Student: The target is a MarR family DNA-binding transcriptional regulator from Eubacteriales: MEEETLGLIIRRISHAAKKETDNNLKRLNLTMSQGLVLEYLNNTPDEELTQRAIEQHFNLQHPTVSGILKRLEKNGFITTSVNQADRRVKNIYLTDKARAVELIARQDKKQMEETYVKGLTAQEIETLRGLLKKVLNNMTGE

The starting binder is an antibody Fv: VH: EVKLVESEGGLVQPGSSMKFSCTASGFPFDKYHMAWVRQVPGKGLEWVANIFASGSRTDYLDSLKSRFIISRDNAKNILYLQMSSLKSEDTATYYCARSRNSWYPAYWGQGTTLTVSS VL: DIVMTQSQKFMSTSVGDRVSVTCKASQNIDDFVAWYQQKPGQSPKALIYSASRRLSGVPDRFTGSGSGTDFTLTINNVQSEDLAYFCQQDYDYKYTFGGGTKLEIK

Predicted complex (target, then binder):
Amino acid sequence: MEEETLGLIIRRISHAAKKETDNNLKRLNLTMSQGLVLEYLNNTPDEELTQRAIEQHFNLQHPTVSGILKRLEKNGFITTSVNQADRRVKNIYLTDKARAVELIARQDKKQMEETYVKGLTAQEIETLRGLLKKVLNNMTGE
Amino acid sequence: EVKLVESEGGLVQPGSSMKFSCTASGFPFDKYHMAWVRQVPGKGLEWVANIFASGSRTDYLDSLKSRFIISRDNAKNILYLQMSSLKSEDTATYYCARSRNSWYPAYWGQGTTLTVSS
Amino acid sequence: DIVMTQSQKFMSTSVGDRVSVTCKASQNIDDFVAWYQQKPGQSPKALIYSASRRLSGVPDRFTGSGSGTDFTLTINNVQSEDLAYFCQQDYDYKYTFGGGTKLEIK
Repeated sequence: MEEETLGLIIRRISHAAKKETDNNLKRLNLTMSQGLVLEYLNNTPDEELTQRAIEQHFNLQHPTVSGILKRLEKNGFITTSVNQADRRVKNIYLTDKARAVELIARQDKKQMEETYVKGLTAQEIETLRGLLKKVLNNMTGE
Repeated sequence: EVKLVESEGGLVQPGSSMKFSCTASGFPFDKYHMAWVRQVPGKGLEWVANIFASGSRTDYLDSLKSRFIISRDNAKNILYLQMSSLKSEDTATYYCARSRNSWYPAYWGQGTTLTVSS
Repeated sequence: DIVMTQSQKFMSTSVGDRVSVTCKASQNIDDFVAWYQQKPGQSPKALIYSASRRLSGVPDRFTGSGSGTDFTLTINNVQSEDLAYFCQQDYDYKYTFGGGTKLEIK
């Protein structure tokens, strides 16, 4: 029998997962960059949702983030308004469309997780999780 | 300043109907997902219902789905909870709550108490 | 439905102690957990979102950790007003809460 290295298996799993993520985003009419910004906005609380926060979080330049936000707004995922107390600040609000898309994305992630563990027992899943965490720690120095 | 003020509670008999309102101020109400959460004496917190910012989607605790209706009036900045066929187990303090961009309720009213007793 | 279980209903502690409140989800919910504090006669106050991120204005003595099914709120330097803590999942728009853990300050 031909044995694949662990590195090759991990790379193939990662590529398959990325392919599925890309297909899911395409179905939702989102690019990867738009999807990442929208996910950030959906999962970050409160009154700190500004363009500058996005620039800092993603280490992106102002024109790049402006373009992403304009596209998200044009496609109905966000609205923006100028902060009345500080006109240098633009407040970002998620629309109902954006929240509905987040629900779909969470279901897609759940489906992917179920696919990973199909045919495994609860004990096998726990063992696999433990082993994968050890490998991750070896690669990250944790 | 964010304020959420629930309408007055009361004592009602089983089988009765009641409607709570929650008046919102200090934020653009039509941009925010809203929820009702109740606290049953001695049992803790129980999510009741939520509603999207435009009112386009509502979701309910499955056991309450047939008897409770969440709604909103974005012109008046009011959230509603219509409750029918009330039972003694509906006795609780009901909180109006605001979510922002995620679904957890970050801001809560002071609560209003419903007692369902014969 | 997703069930959130807080197995310890009560925990005895003293001012200045470090305590850990645990919460277990009935399924993998990634890091979609929020933690709340409730003082007697008051509405709940959100402390932590996304399992480990503090809301603005929350003291750094509150630390959240965990992912998947097992979550922990660690409270350093317990104070006399630290009374009840709830976990809550926000994985599916249904906001299911844990049963709560009360600190009994001796």

Where do they meet?

Tutor: The site joins target helix residues, including N42, D96, R99, L103 and R106, to the acidic loop from T44 to L49 and strand residues such as Y93. All structures and binding outcomes here are computed, not measured. Antibody residues are marked heavy or light, the rest belong to the target, and numbering runs sequentially along each chain. Each round builds on the reference, the best design so far.

Student: What does heavy F52R do in CDR-H2?

Tutor: It is predicted to destabilize the complex greatly. The phenylalanine rests against D96, R99 and A100, whereas the arginine cannot be placed reliably. Losing the ring and bringing positive charge near R99 may both hurt.

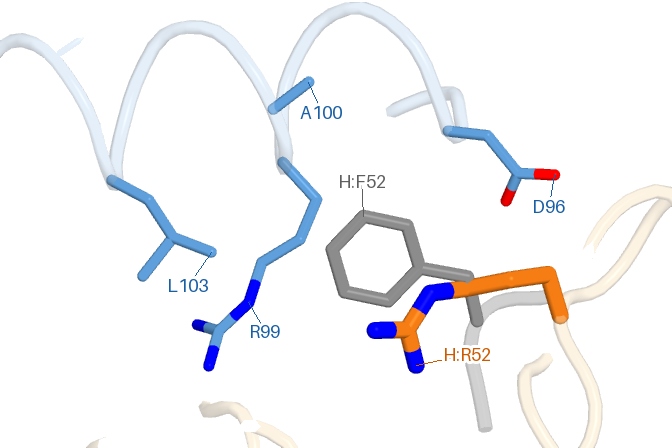
Heavy F52R near D96, R99, A100 and L103, with the old side chain gray, the new one orange and target residues blue. Only one of the repeated predictions is pictured each time, with dashes for its possible hydrogen bonds; the discussion ignores those that don't recur across predictions.

Student: And light Y49V, in the framework?

Tutor: Predicted binding is about the same, so the reference stays. Valine touches P45 as tyrosine does, suggesting that this contact needs no ring.

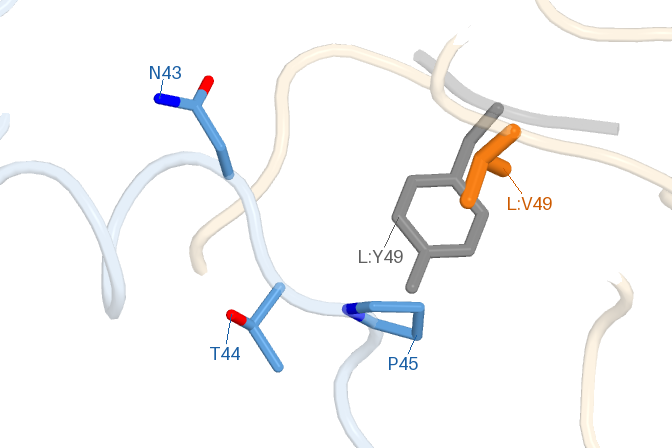
Light Y49V beside N43, T44 and P45.

Student: How about heavy P28F + heavy S54P?

Tutor: The pair is predicted to bind worse. In the reference, heavy P28 in CDR-H1 lies against Y93 and heavy S54 in CDR-H2 hydrogen-bonds to D96. Both replacements have uncertain positions. Proline lacks a backbone NH to offer D96, a plausible cost, but either mutation could be responsible.

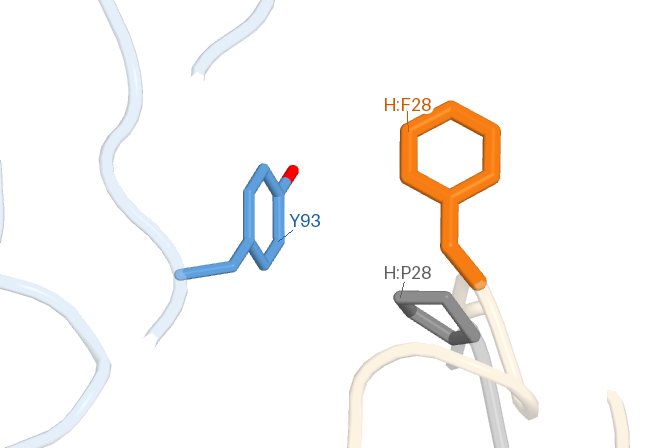
Heavy P28F beside Y93.

Student: What comes of light F32Y + light D90Q?

Tutor: This is expected to be a stronger binder, and it becomes the reference. Light 32 in CDR-L1 still packs against R106, light 90 in CDR-L3 keeps its backbone hydrogen bond to that arginine, and heavy H33 gains contact with R99. Such similar contacts leave the gain unexplained, and neither mutation can take sole credit.

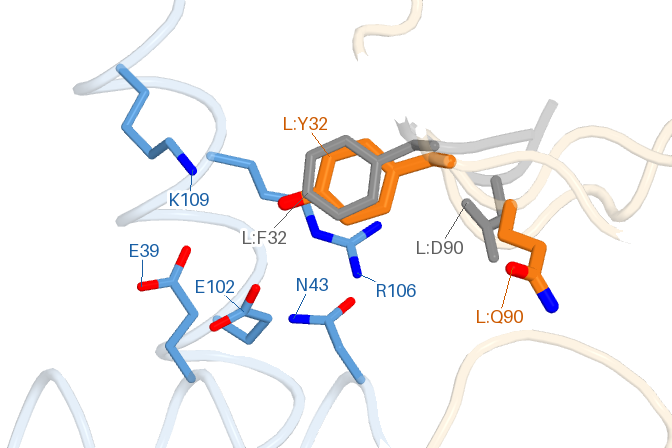
Light F32Y + light D90Q near E102, R106 and K109.

Student: From there, light Y32M + light Y49F?

Tutor: Together they are predicted to destabilize the complex. Methionine still meets R106, and phenylalanine reaches N43 as well as P45. Heavy Y32 picks up D46, but light Y93 loses L103. Methionine may be a poorer partner for R106, having neither a ring nor a polar tip.

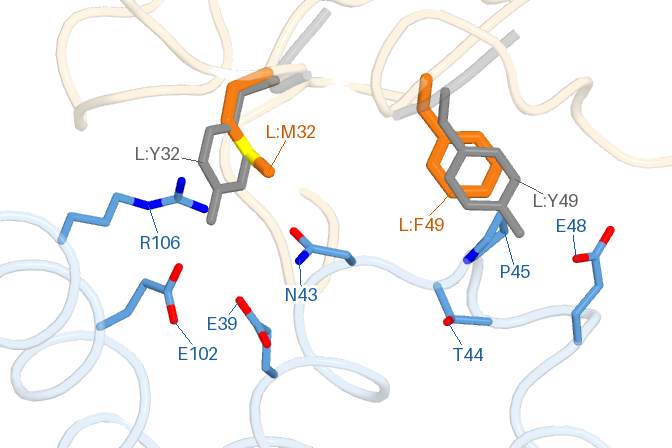
Light Y32M + light Y49F near N43, P45 and R106.

Student: What about heavy K31S + heavy S56G?

Tutor: A weaker binder is expected. Shortening heavy 31 in CDR-H1 nearly removes its packing against Y93, and glycine at heavy 56 has no hydroxyl to bond with D96. Either loss may matter, and new contacts from heavy Y32 to D46 and light Y49 to E48 apparently fail to compensate.

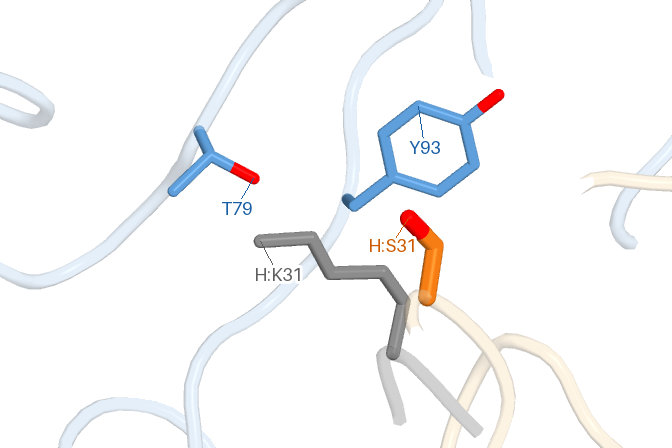
Heavy K31S beside T79 and Y93.

Student: And light Y32Q + light Y49M?

Tutor: Predicted binding hardly moves, so neither is kept. Glutamine retains the R106 packing and hydrogen-bonds to N43 and R106, while methionine extends from P45 to N43 and T44. Light S50 and light R53 add polar contacts too. Exposed polar groups give up water to pair, which may cancel the benefit.

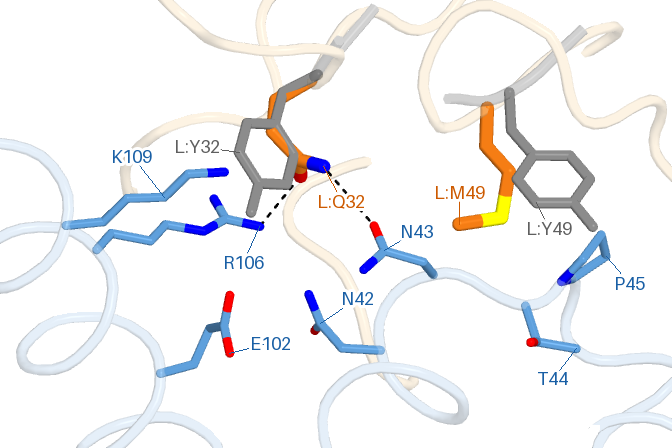
Light Y32Q + light Y49M near N43, T44, P45 and R106.

Student: How does heavy N101Q + light L55H fare?

Tutor: It is predicted to bind much like the reference, which stands. In CDR-H3, heavy 101 trades a backbone bond with N43 and packing against L94 for N42 packing and hydrogen bonds to D46 and the T44 backbone. Light 55 loses its glancing contacts with P45 and E48, and light Y93 leaves L103. Gains and losses may balance.

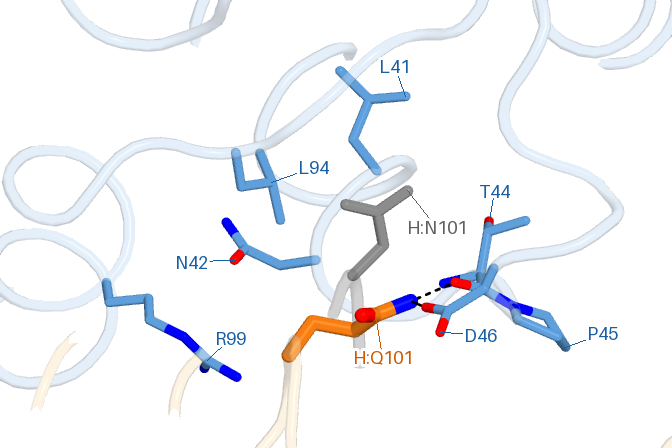
Heavy N101Q among N42, T44, D46 and L94.

Student: What about heavy S54K + light S56R?

Tutor: Predicted stability is essentially unchanged, and both are dropped. Lysine replaces the hydroxyl bond to D96 with packing but keeps the backbone bond. In CDR-L2, arginine loses serine's backbone bond to E48 and only grazes E47 and E48. Positive charge near acidic residues does not guarantee a salt bridge.

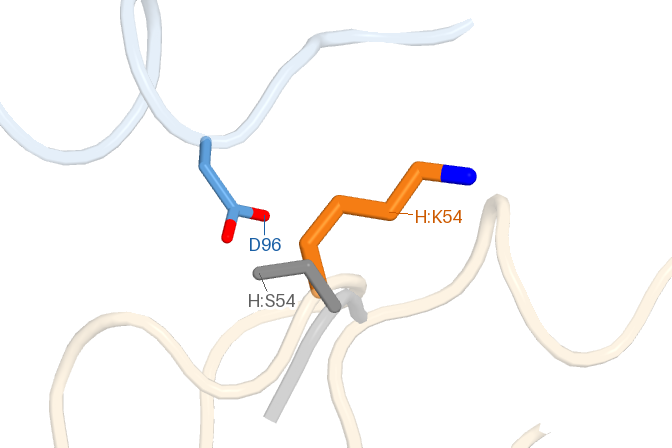
Heavy S54K beside D96.

Student: And heavy F52W + heavy R100Y?

Tutor: These are predicted to stabilize the complex, and both enter the reference. Where phenylalanine covers D96 and R99, tryptophan also reaches A100 and L103. In CDR-H3, tyrosine gives up arginine's D46 salt bridge and Y93 contact, keeps the D46 packing and the bond to the I92 backbone, and adds L49 packing and a backbone bond to R99. Broader nonpolar burial could explain the gain, though the mutations' shares are unknown.

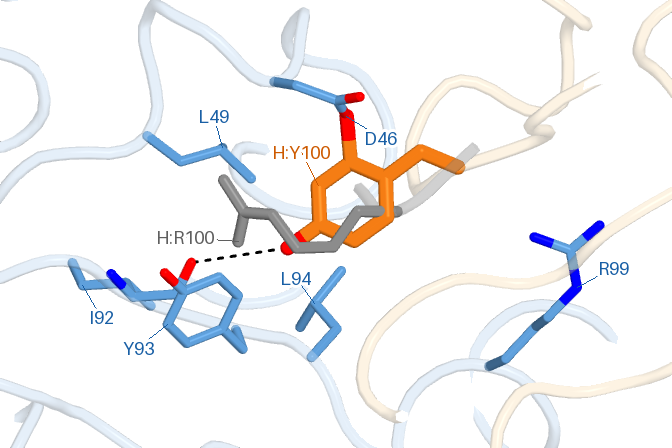
Heavy R100Y among D46, L49, I92, Y93 and R99.

Student: What happens with heavy N101G?

Tutor: The design is expected to bind about equally, so asparagine stays. Its packing against N42, L49 and L94 dwindles to faint contact with N42 and R99, suggesting that this side chain contributes little overall.

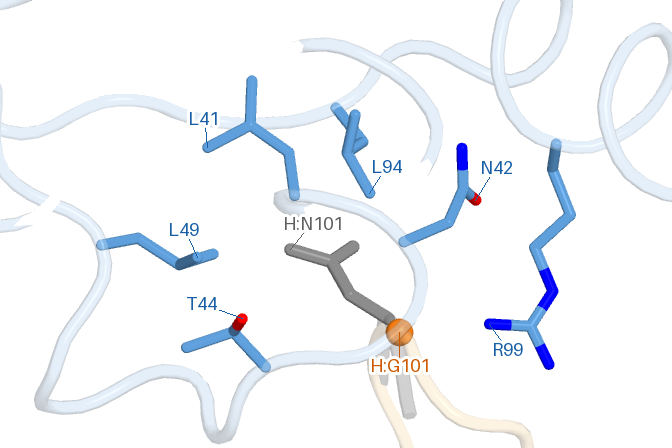
Heavy N101G near N42, L49, L94 and R99.

Student: And heavy S54G + light Y95F?

Tutor: No real change in binding is predicted, and the reference holds. Glycine loses the hydroxyl bond to D96 but preserves the backbone one, while heavy S56 adds contacts there. Light 95, previously without a lasting contact, just brushes R99. At heavy 54, the backbone seems to matter most.

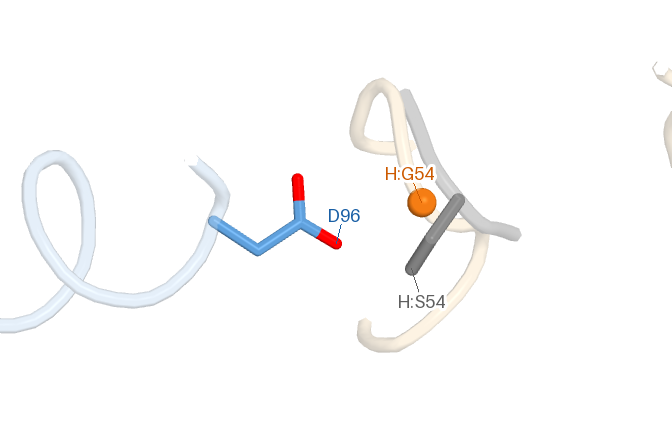
Heavy S54G beside D96.

Student: How about heavy Y32Q + light D92N?

Tutor: Predicted binding stays level, so neither carries forward. In CDR-H1, packing against D46 and Y93 gives way to a hydrogen bond with D46, perhaps an even trade. Light 92 loses only a marginal touch on L103.

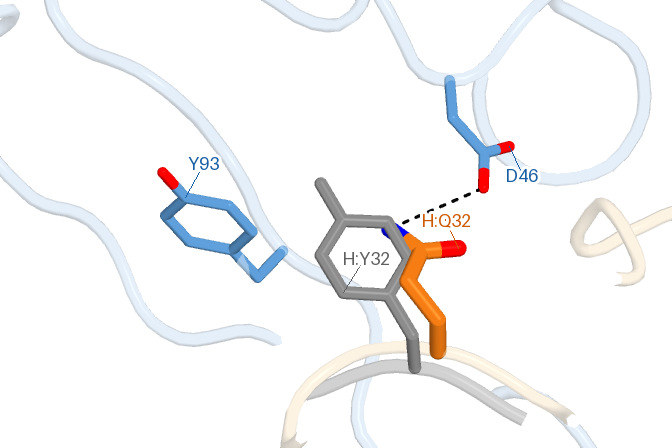
Heavy Y32Q beside D46 and Y93.

Student: And heavy Y32M + light Q90N?

Tutor: This is expected to be a comparable binder, leaving the reference in place. Methionine keeps Y93 but loses D46, and light 90 still bonds to R106 through its backbone, as every residue tried there does. Some contacts with D96, R99 and L103 disappear elsewhere, while heavy K31 gains a backbone bond to R99.

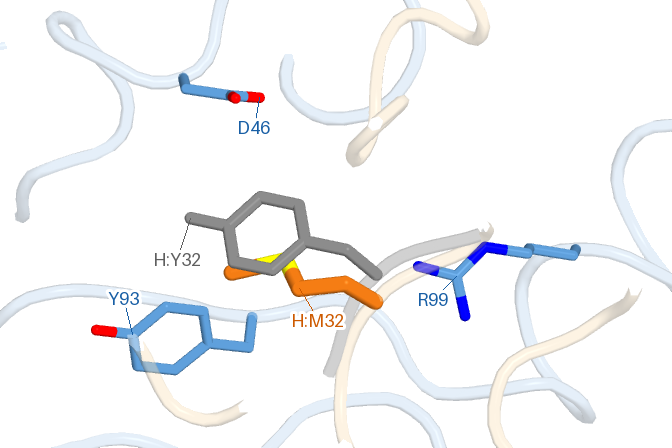
Heavy Y32M near D46, Y93 and R99.

Student: What does heavy A53S do?

Tutor: It is predicted to leave stability about where it is, so alanine remains. Serine adds a side-chain hydrogen bond to D96 alongside the backbone one. That carboxylate already has several partners in CDR-H2, so another may be worth little.

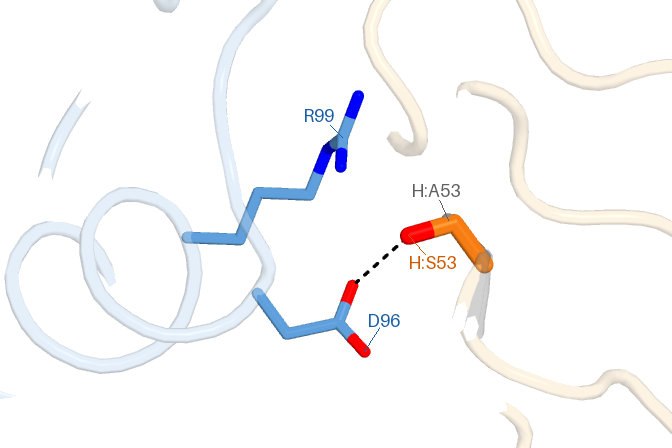
Heavy A53S beside D96 and R99.

Student: And heavy H33P, in CDR-H1?

Tutor: It is predicted to bind better and becomes the reference. Proline keeps histidine's packing against R99 but loses its hydrogen bond. Heavy K31 gains a backbone bond to R99, though that also appears in the previous two rounds without benefit. Proline may steady the loop, but the contacts alone don't explain the result.

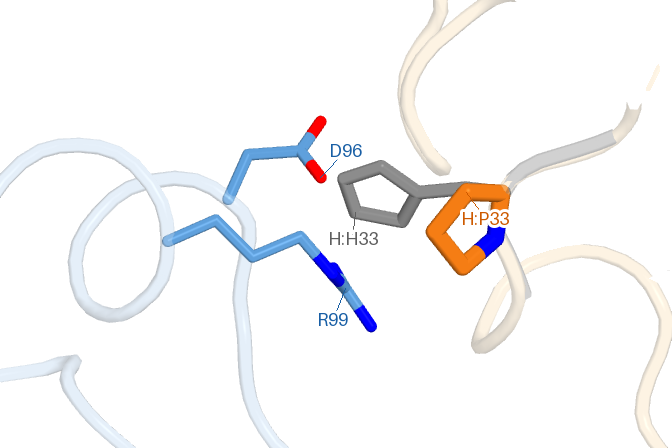
Heavy H33P beside D96 and R99.

Student: Which design is best overall?

Tutor: The one carrying heavy H33P + heavy F52W + heavy R100Y + light F32Y + light D90Q. It is predicted to bind far better than the start, with a confidently modelled interface: VH: EVKLVESEGGLVQPGSSMKFSCTASGFPFDKYPMAWVRQVPGKGLEWVANIWASGSRTDYLDSLKSRFIISRDNAKNILYLQMSSLKSEDTATYYCARSYNSWYPAYWGQGTTLTVSS VL: DIVMTQSQKFMSTSVGDRVSVTCKASQNIDDYVAWYQQKPGQSPKALIYSASRRLSGVPDRFTGSGSGTDFTLTINNVQSEDLAYFCQQQYDYKYTFGGGTKLEIK

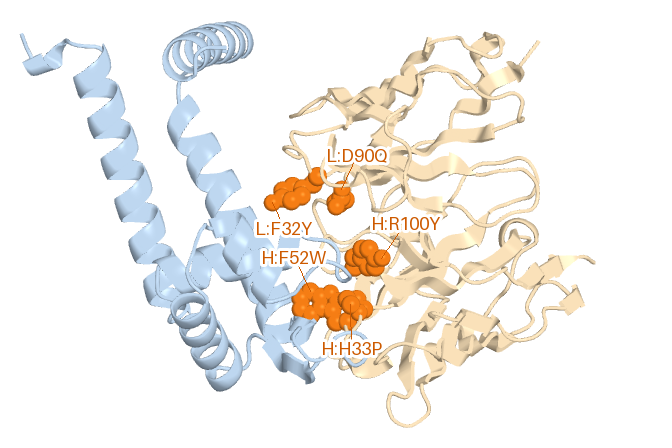
The final complex, with the target pale blue, the binder pale orange and side chains that differ from the start as orange spheres.

Student: What does this target want from a binder?

Tutor: The predictions favor aromatic rings on the helix: tryptophan at heavy 52 across D96, R99, A100 and L103, and tyrosine at light 32 against R106, where the unmutated heavy W103 also sits. They favor tyrosine at heavy 100 by the acidic loop and proline at heavy 33 against R99, although only the proline's benefit is isolated. D96 takes hydrogen bonds from heavy 53, 54 and 56, and R106 bonds to the backbones of light 90 and 91.

They tolerate smaller residues at light 49 and heavy 101, and give little reward for extra polar contacts. They disfavor arginine at heavy 52 most clearly. Paired mutations also suggest caution with phenylalanine at heavy 28 or light 49, proline at heavy 54, methionine at light 32, and trimming heavy 31 and 56.